Ranking minibinder variants against an AIG2-like protein

The starting design is a helical minibinder of 94 residues, set against a gamma-glutamylcyclotransferase AIG2-like domain-containing protein from Eubacteriales. Every structure and binding verdict here comes from computation, not experiment.

Target sequence, possibly a single domain of the protein: MYYFAYGSNLNKEQMMSRCPDAIPVARVKLHGYQLTFNRVADIVEEEQAITWGAIYTVSSEDIKKLDRYEGYPRLYNKMPVTVEDNLGNIYQAFAYVLTIKGLNEPSDGYYHIIEQGYRDWGLPQKPLREALKRSRLRVPVGHSEGLWRL

Starting design: MSRIYELFSEEDKKTAEKLKKALEKVLKARRKGEKDREAEAELQKIVNSKKAHKALDQFRDNLTEEEQEKLADERVKSLDEDFPYIYMVKVLSA

Predicted complex (target, then binder):
Amino acid sequence: MYYFAYGSNLNKEQMMSRCPDAIPVARVKLHGYQLTFNRVADIVEEEQAITWGAIYTVSSEDIKKLDRYEGYPRLYNKMPVTVEDNLGNIYQAFAYVLTIKGLNEPSDGYYHIIEQGYRDWGLPQKPLREALKRSRLRVPVGHSEGLWRL
Amino acid sequence: MSRIYELFSEEDKKTAEKLKKALEKVLKARRKGEKDREAEAELQKIVNSKKAHKALDQFRDNLTEEEQEKLADERVKSLDEDFPYIYMVKVLSA
């Protein structure tokens, strides 16, 4: 089964650790969706936008592990997507989409994992930087400061 | 220490302690609106390791249904990729 990654699972080292059976396939783009951050990566419908990412083949066991890491179905839900590579090949895949919409800046560590993932696949860096910039404009969401005390 | 901590292997206990130390430094700075870049880098190194992934998997495998619901509720509120490790350290330290 094809899995479309657009966030931290673009980082191949991290993806291979999470999903040992996963096989990298192709760098791809998803038309009509814009990369956003609401503390974590998300994609939202935007007619003129493209979300860059990559395709992996994943086993049924890999999907069970991904579901745990993504907090499916409560944090992220699944959505079918049609993506295309640079040669025009079309892939029918699934993607995780955040259940809570909004804009909020990601942590530096999380962003840097994704930034390395963009380098791992040779994706254009500008759309990633623009997504970060938009997240700094913030739509008010719940505050989590109290949850971070140890 | 928590019941789950008592079930951890010595290796998983060492990983949890390392995570706790890194998180304490990171979260202390974040509460002040600051970044401790050295602590952030150390946390990133630990959470990306196979040892940290294994420890988190063992933690999740030992949660009751009620505890799993609580984790899910808190995770939705946090919207932070580091949250599963923060929650684990809080529970293990209880």
């Amino acid at each position: 089964m094809y899995y479309f990654a657009y966030g931290s699972n673009l980082n191949k080292e991290q993806m291979m650790s999470r999903c040992p059976d996963a096989i990298p396939v192709a760098r791809v783009k998803l038309h009509g969706y814009q990369l956003t951050f609401n503390r974590v990566a998300d994609i939202v419908e935007e007619e003129q936008a493209i979300t860059w990412g990559a395709i992996y083949t994943v086993s049924s066991e890999d999907i069970k592990k991904l579901d745990r890491y993504e907090g499916y179905p409560r944090l992220y839900n699944k959505m079918p997507v049609t993506v295309e590579d640079n040669l025009g090949n079309i892939y029918q895949a699934f993607a995780y989409v955040l259940t809570i919409k909004g804009l909020n800046e990601p942590s530096d560590g999380y962003y840097h994992i994704i930034e390395q993932g963009y380098r791992d696949w040779g994706l254009p860096q500008k759309p990633l930087r623009e997504a970060l910039k938009r997240s700094r404009l913030r739509v008010p969401v719940g505050h989590s400061e109290g949850l971070w005390r140890l | 220490m928590s019941r789950i901590y008592e079930l951890f292997s010595e290796e998983d206990k060492k990983t949890a302690e390392k995570l706790k130390k890194a998180l304490e430094k990171v979260l202390k700075a974040r509460r002040k609106g600051e970044k401790d870049r050295e602590a952030e880098a150390e946390l990133q190194k630990i959470v990306n390791s196979k040892k940290a992934h294994k420890a988190l998997d063992q933690f999740r495998d030992n949660l009751t249904e009620e505890e799993q619901e609580k984790l899910a509720d808190e995770r939705v509120k946090s919207l932070d990729e580091d949250f599963p490790y923060i929650y684990m350290v809080k529970v293990l330290s209880a």

Binder helix 3 lies against target G109 and I113, helix 4 meets target S17 and R68, and helix 5 runs along the target loop carrying R74 and L75. The binder loop that follows reaches target R39, I100 and Y110, while helices 2 and 6 contact the target's tail, W148 to L150. Each trial edits the current lead, which at first is the starting design.

Trial 1. Would the binder bind better or worse after Q44A+R60F? Result: Far better, by prediction. In helix 3, Q44 rests on target G109, whereas alanine only grazes target I113. In helix 4, phenylalanine keeps the old arginine's contact with target R68 without placing a positive charge beside it. Binder D57 gains a salt bridge to that same R68, and binder L56 meets target Y69. Relief of charge repulsion may contribute, but the effects of the two edits cannot be separated. Both are carried forward.

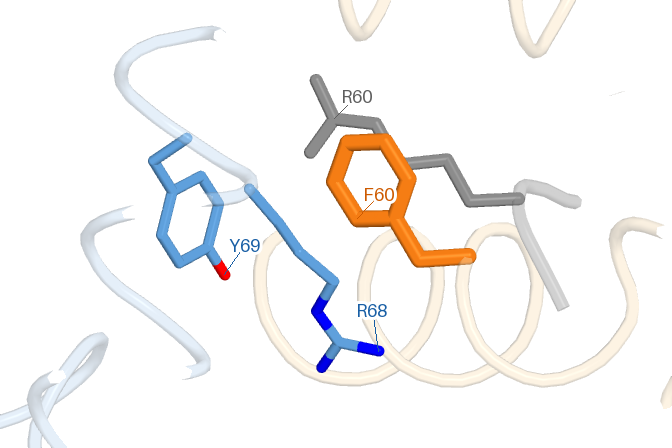
R60F beside target R68 and Y69, with the old side chain in gray, the new one in orange and target residues in blue. In every panel, a dashed line is a polar contact in that particular model; the text counts only contacts that most of the models share.

Trial 2. What's the likely effect of D61E? Result: Likely a large loss in binding. D61 in helix 4 forms a salt bridge with target R68. Glutamate has the same charge but is one methylene longer, and it scarcely meets that arginine, which also loses its bridge to binder D57. Binder contacts around target W148 rearrange too, so the cost may reflect a wider shift in fit more than the missing bridges. D61 stays.

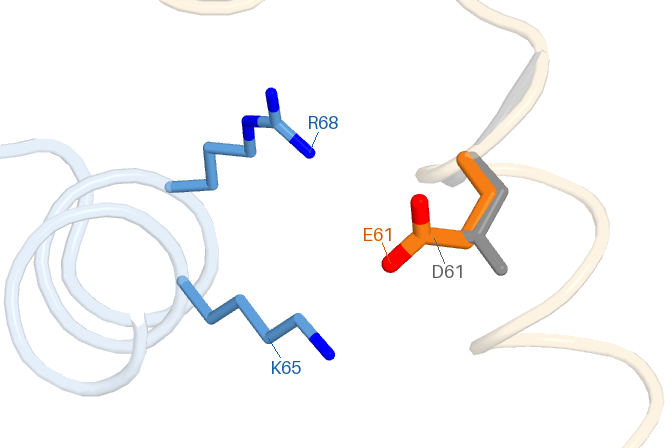
D61E near target K65 and R68, with the old binder laid onto the new pose.

Trial 3. Does R75L give the target a stronger partner than the current lead? Result: No, a much weaker one is predicted. From helix 5, R75 hydrogen-bonds to the backbone of target R68 and Y69 and lies against target G71 and L75. A leucine side chain cannot donate hydrogen bonds, and it only skims the latter pair. Binder H53 and D57 also lose their links to target S17 and R68, respectively. The arginine probably acts as an anchor, and it is retained.

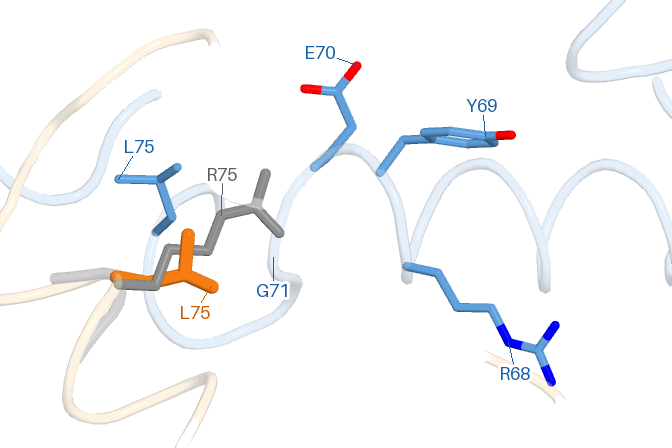
R75L with target R68, Y69, E70, G71 and L75.

Trial 4. Is K35H favourable or unfavourable for binding? Result: Unfavourable, as modelled. K35, in the loop after helix 2, forms salt bridges with target E105 and D108, though it also sits near the positive target R136. Histidine, shorter and mostly uncharged, keeps just a faint contact with D108. Binder R75 also loses its hydrogen bond to the backbone of target R68. Giving up the charge pairing is a plausible cause. The lysine stays.

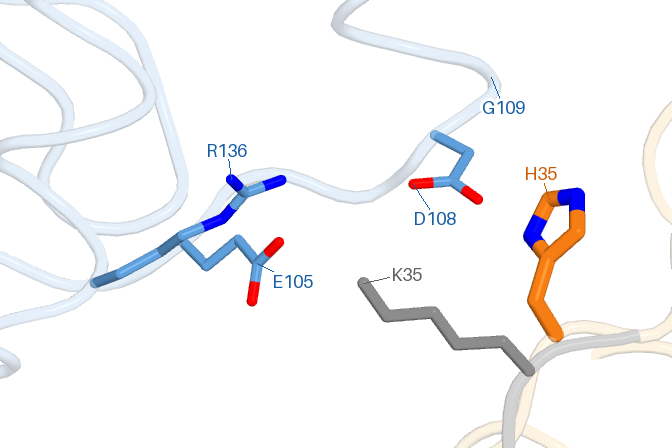
K35H with target E105, D108, G109 and R136.

Trial 5. Should we expect E81P to boost binding? Result: Yes, a boost is likely. E81, in the loop after helix 5, hydrogen-bonds to target S107 and leans on target Y110. Proline gives up the hydrogen bond but nestles against target R39, V40 and Y110. Its nonpolar ring may suit the valine and tyrosine better than a carboxylate does, and it may stiffen the loop. E81P joins the current lead.

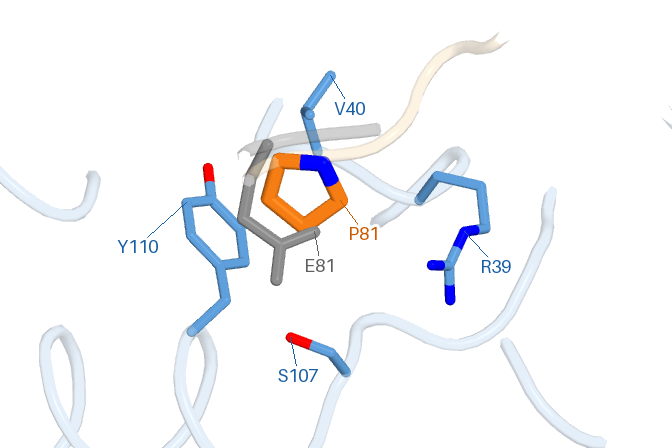
E81P with target R39, V40, S107 and Y110.

Trial 6. Would the binder bind better or worse after R75Q? Result: Far worse, the prediction says. Glutamine stays against target L75 but loses target G71 and the hydrogen bonds to the backbone of target R68 and Y69. Binder H53 parts with its hydrogen bond to target S17, and binder E69 with its bridge to target R74. With both leucine and glutamine falling short, the site appears to need arginine's reach and guanidinium group. R75 remains.

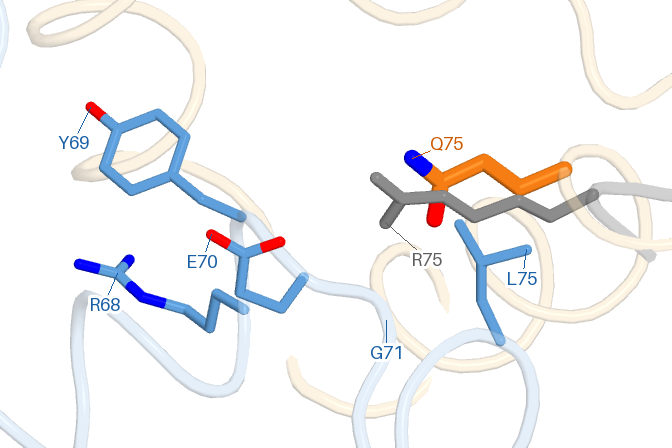
R75Q with target R68, Y69, E70, G71 and L75.

Trial 7. What's the likely effect of V76Y? Result: Likely a loss in binding. V76 in helix 5 sits against target R74. Tyrosine keeps that contact and extends to target I100, but R74 loses its salt bridge with binder E69 and its contact with binder A72. The bulky ring may disturb how the helix seats on this target loop. Valine is kept.

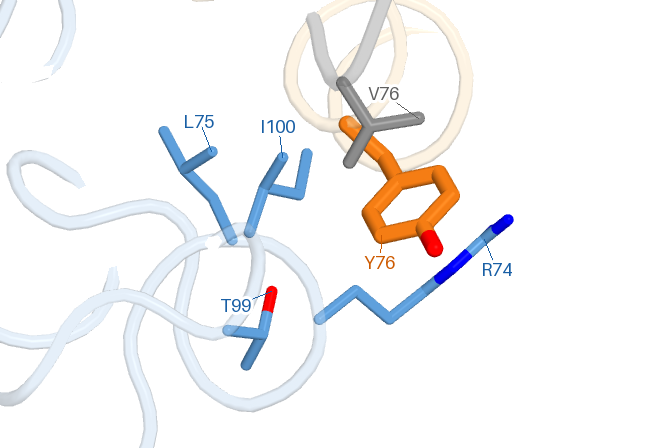
V76Y with target R74, L75, T99 and I100.

Trial 8. Does N48I give the target a stronger partner than the current lead? Result: Yes, a stronger partner is predicted. N48 in helix 3 touches target Q14, while I48 makes a backbone hydrogen bond to target S17. Along the same helix, binder E40 engages target D108 and G109, and binder A44 gains a backbone hydrogen bond to target Q14. Isoleucine's side chain cannot make such bonds, so it may help by seating the helix better, even though binder E24 and L27 lose contact with the target's tail. The edit is carried forward.

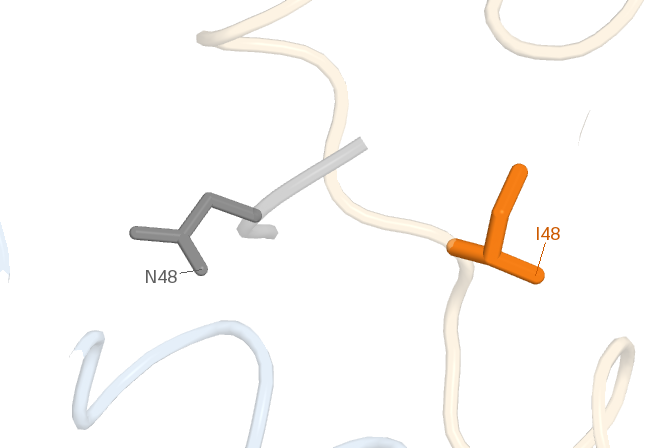
N48I, with the old binder laid onto the new pose and no target residue close enough to be drawn.

Trial 9. Is I46V+K50D favourable or unfavourable for binding? Result: Strongly unfavourable, as modelled. Position 46 in helix 3 keeps its backbone hydrogen bond to target Q14. In helix 4, K50 touches target S17 and P20 and makes a backbone hydrogen bond to that serine. Aspartate keeps P20, leaves S17 and pairs with target K65, which loses its bridge to binder D57. Binder H53 also slips off target S17. Loosening around the serine may explain the drop, but neither edit is tested alone. Both are discarded.

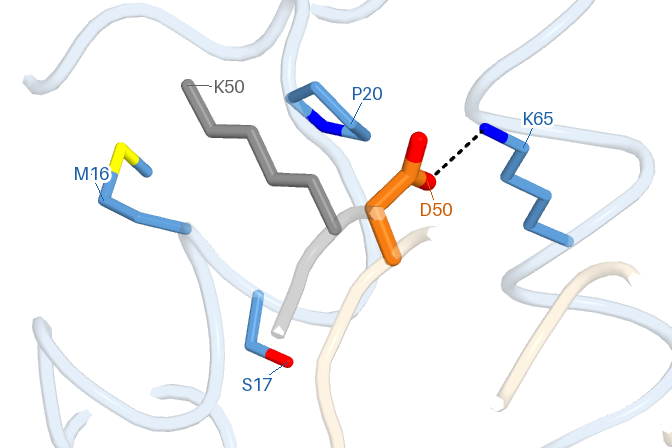
K50D with target M16, S17, P20 and K65.

Trial 10. Should we expect A41L to boost binding? Result: Yes, a boost is likely. A41 in helix 3 hardly reaches target H112, whereas leucine settles against it, plausibly covering surface that a methyl group leaves open. Binder E24 and L27 also regain the target's tail. These gains seem to outweigh binder K35 leaving target D108 and binder A44 losing its bond to target Q14. A41L enters the current lead.

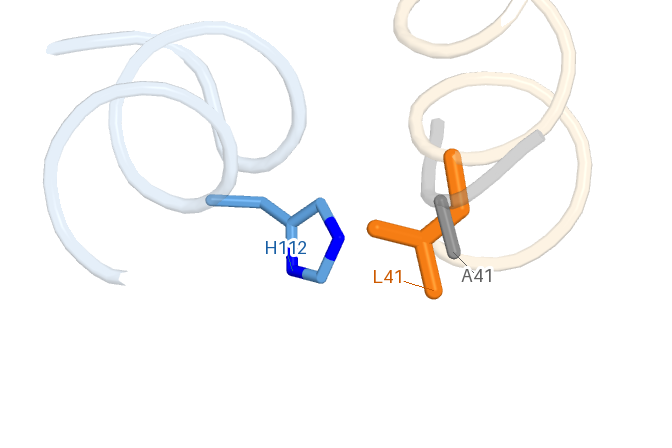
A41L with target H112.

Trial 11. Would the binder bind better or worse after K90L? Result: Neither, predicted binding is similar. K90 in helix 6 lies against target W148 and hydrogen-bonds to the backbone of target R149. Leucine exchanges these for nonpolar contact with target L150, which binder L23 now touches too. The trade appears to be even, and the current lead keeps K90.

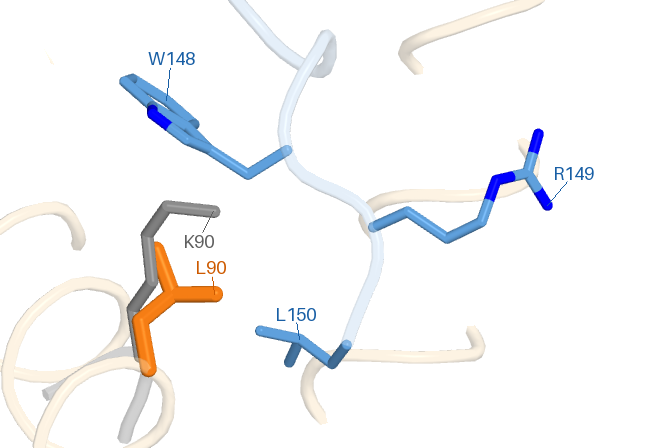
K90L with target W148, R149 and L150.

Trial 12. What's the likely effect of S78L? Result: Likely no real change. S78 in helix 5 touches target W148. Leucine adds target L147, and binder D80 gains a salt bridge with target R39. The contacts do not explain why these additions bring no benefit. Serine stays.

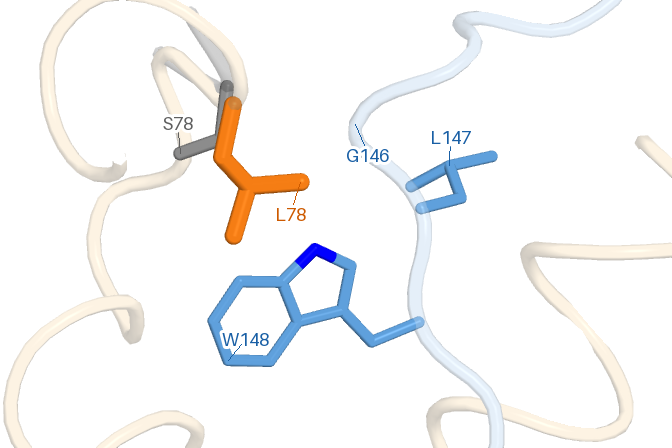
S78L with target G146, L147 and W148.

Trial 13. Does F60A give the target a stronger partner than the current lead? Result: No, an equivalent one is predicted. F60 in helix 4 spans target R68 and Y69. Alanine touches only R68, which loses its bridge to binder D57. The aromatic ring therefore seems dispensable here. If position 60 contributes in trial 1, removing arginine may matter more than adding phenylalanine. The current lead is unchanged.

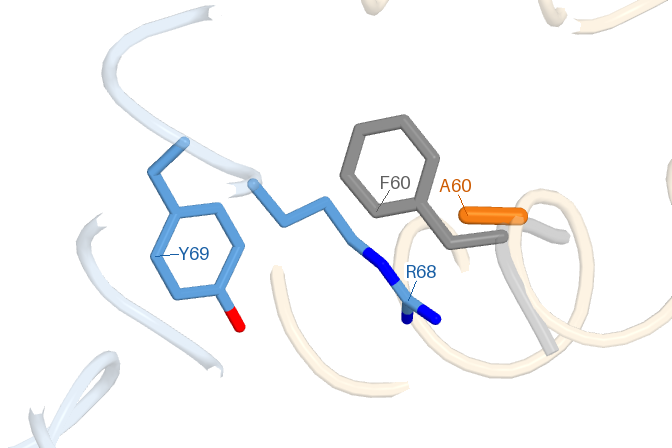
F60A with target R68 and Y69.

Trial 14. Is D73F favourable or unfavourable for binding? Result: Neither; it looks neutral in the model. D73 in helix 5 forms a salt bridge with target R74, while phenylalanine finds no lasting target contact. Surface salt bridges often contribute little because water solvates the separated charges well, and that may apply here. The edit is not adopted.

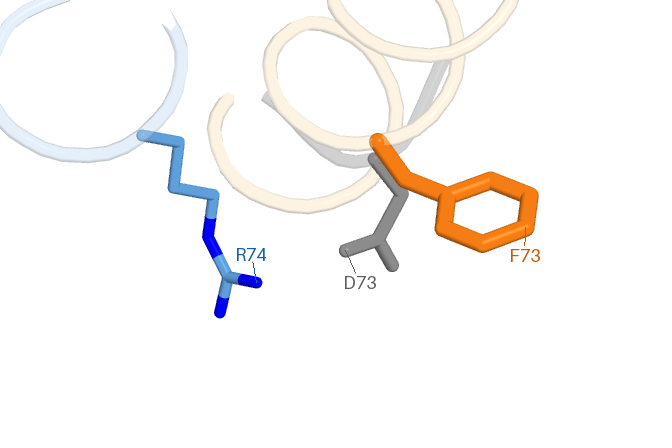
D73F with target R74.

Trial 15. Should we expect D61K to boost binding? Result: No, expect no change. Lysine makes no persistent contact with the target, and target R68 loses its bridges to both binder D61 and D57. Those bridges thus look optional in the current lead, and their loss alone is unlikely to explain trial 2. That trial uses an earlier lead, but the contacts leave unclear why glutamate costs so much more than a charge reversal. D61 stays.

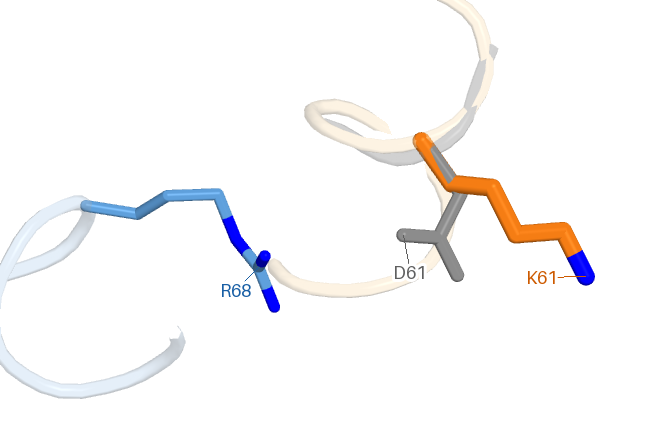
D61K with target R68.

Trial 16. Would the binder bind better or worse after I48V? Result: Neither, binding is expected to be similar. Like isoleucine, valine lies against target E13, Q14 and I113 and makes the backbone hydrogen bond to target S17. Both are branched and nonpolar, and the extra carbon seems unnecessary. The current lead retains I48.

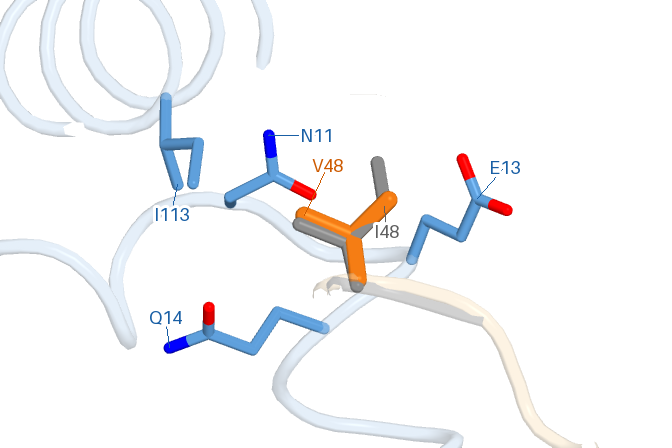
I48V with target N11, E13, Q14 and I113.

Trial 17. What's the likely effect of V76I? Result: Likely no real change. Isoleucine rests on target R74 just as valine does. Taken with trial 7, this suggests that the position accepts a slightly larger aliphatic group more readily than a tyrosine ring. V76 stays.

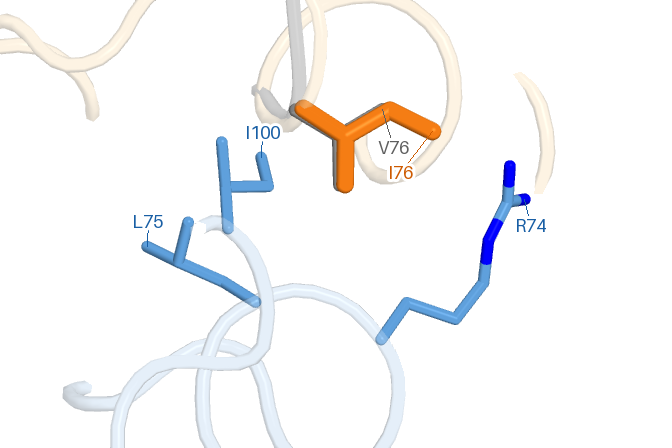
V76I with target R74, L75 and I100.

Trial 18. Does R30Q give the target a stronger partner than the current lead? Result: No, an equivalent one, by prediction. R30 in helix 2 sits near the similarly charged target R39. Glutamine removes that pairing and brushes target L147. Binder K35, R37 and E40 gain polar links to target D108, while binder K90 loses its hydrogen bond to target R149. The repulsion may be mild, or its relief offset. The edit is left out.

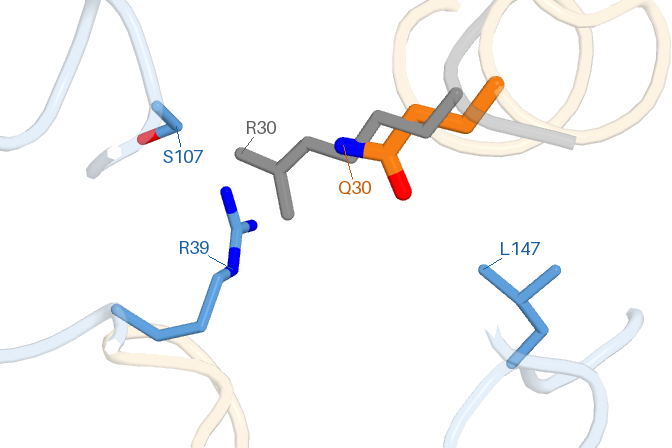
R30Q with target R39, S107 and L147.

The best design overall is the lead from trial 10, carrying A41L+Q44A+N48I+R60F+E81P. It ranks far above the start, and its interface is predicted with confidence.

Final design: MSRIYELFSEEDKKTAEKLKKALEKVLKARRKGEKDREAELELAKIVISKKAHKALDQFFDNLTEEEQEKLADERVKSLDPDFPYIYMVKVLSA

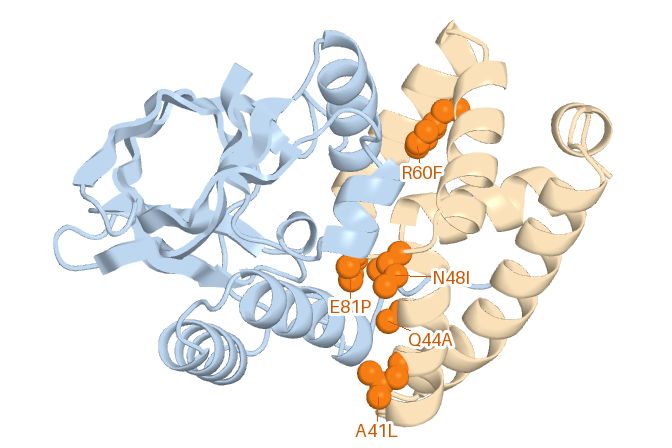
The whole final complex, with the target in pale blue, the binder in pale orange and side chains that differ from the start as orange spheres.

Against this target, the predictions most clearly favor arginine at binder position 75, reaching the backbone of target R68 and Y69. They also favor lysine at 35 near target E105, and nonpolar side chains at several sites: leucine at 41 against target H112, isoleucine or valine at 48 by target Q14 and I113, proline at 81 against target V40 and Y110, and valine or isoleucine at 76 beside target R74. Alanine at 44 is favored in combination with an uncharged residue at 60, where phenylalanine and alanine fare alike. Binder positions 30, 73, 78 and 90 tolerate the replacements tried.

The predictions argue against leucine or glutamine at binder position 75, histidine at 35, tyrosine at 76, the pair I46V+K50D, and glutamate at 61, although lysine is tolerated there. Overall, they favor a binder that keeps its arginine anchor and fits modest nonpolar groups closely against the target, and they do not reliably reward extra salt bridges or bulk.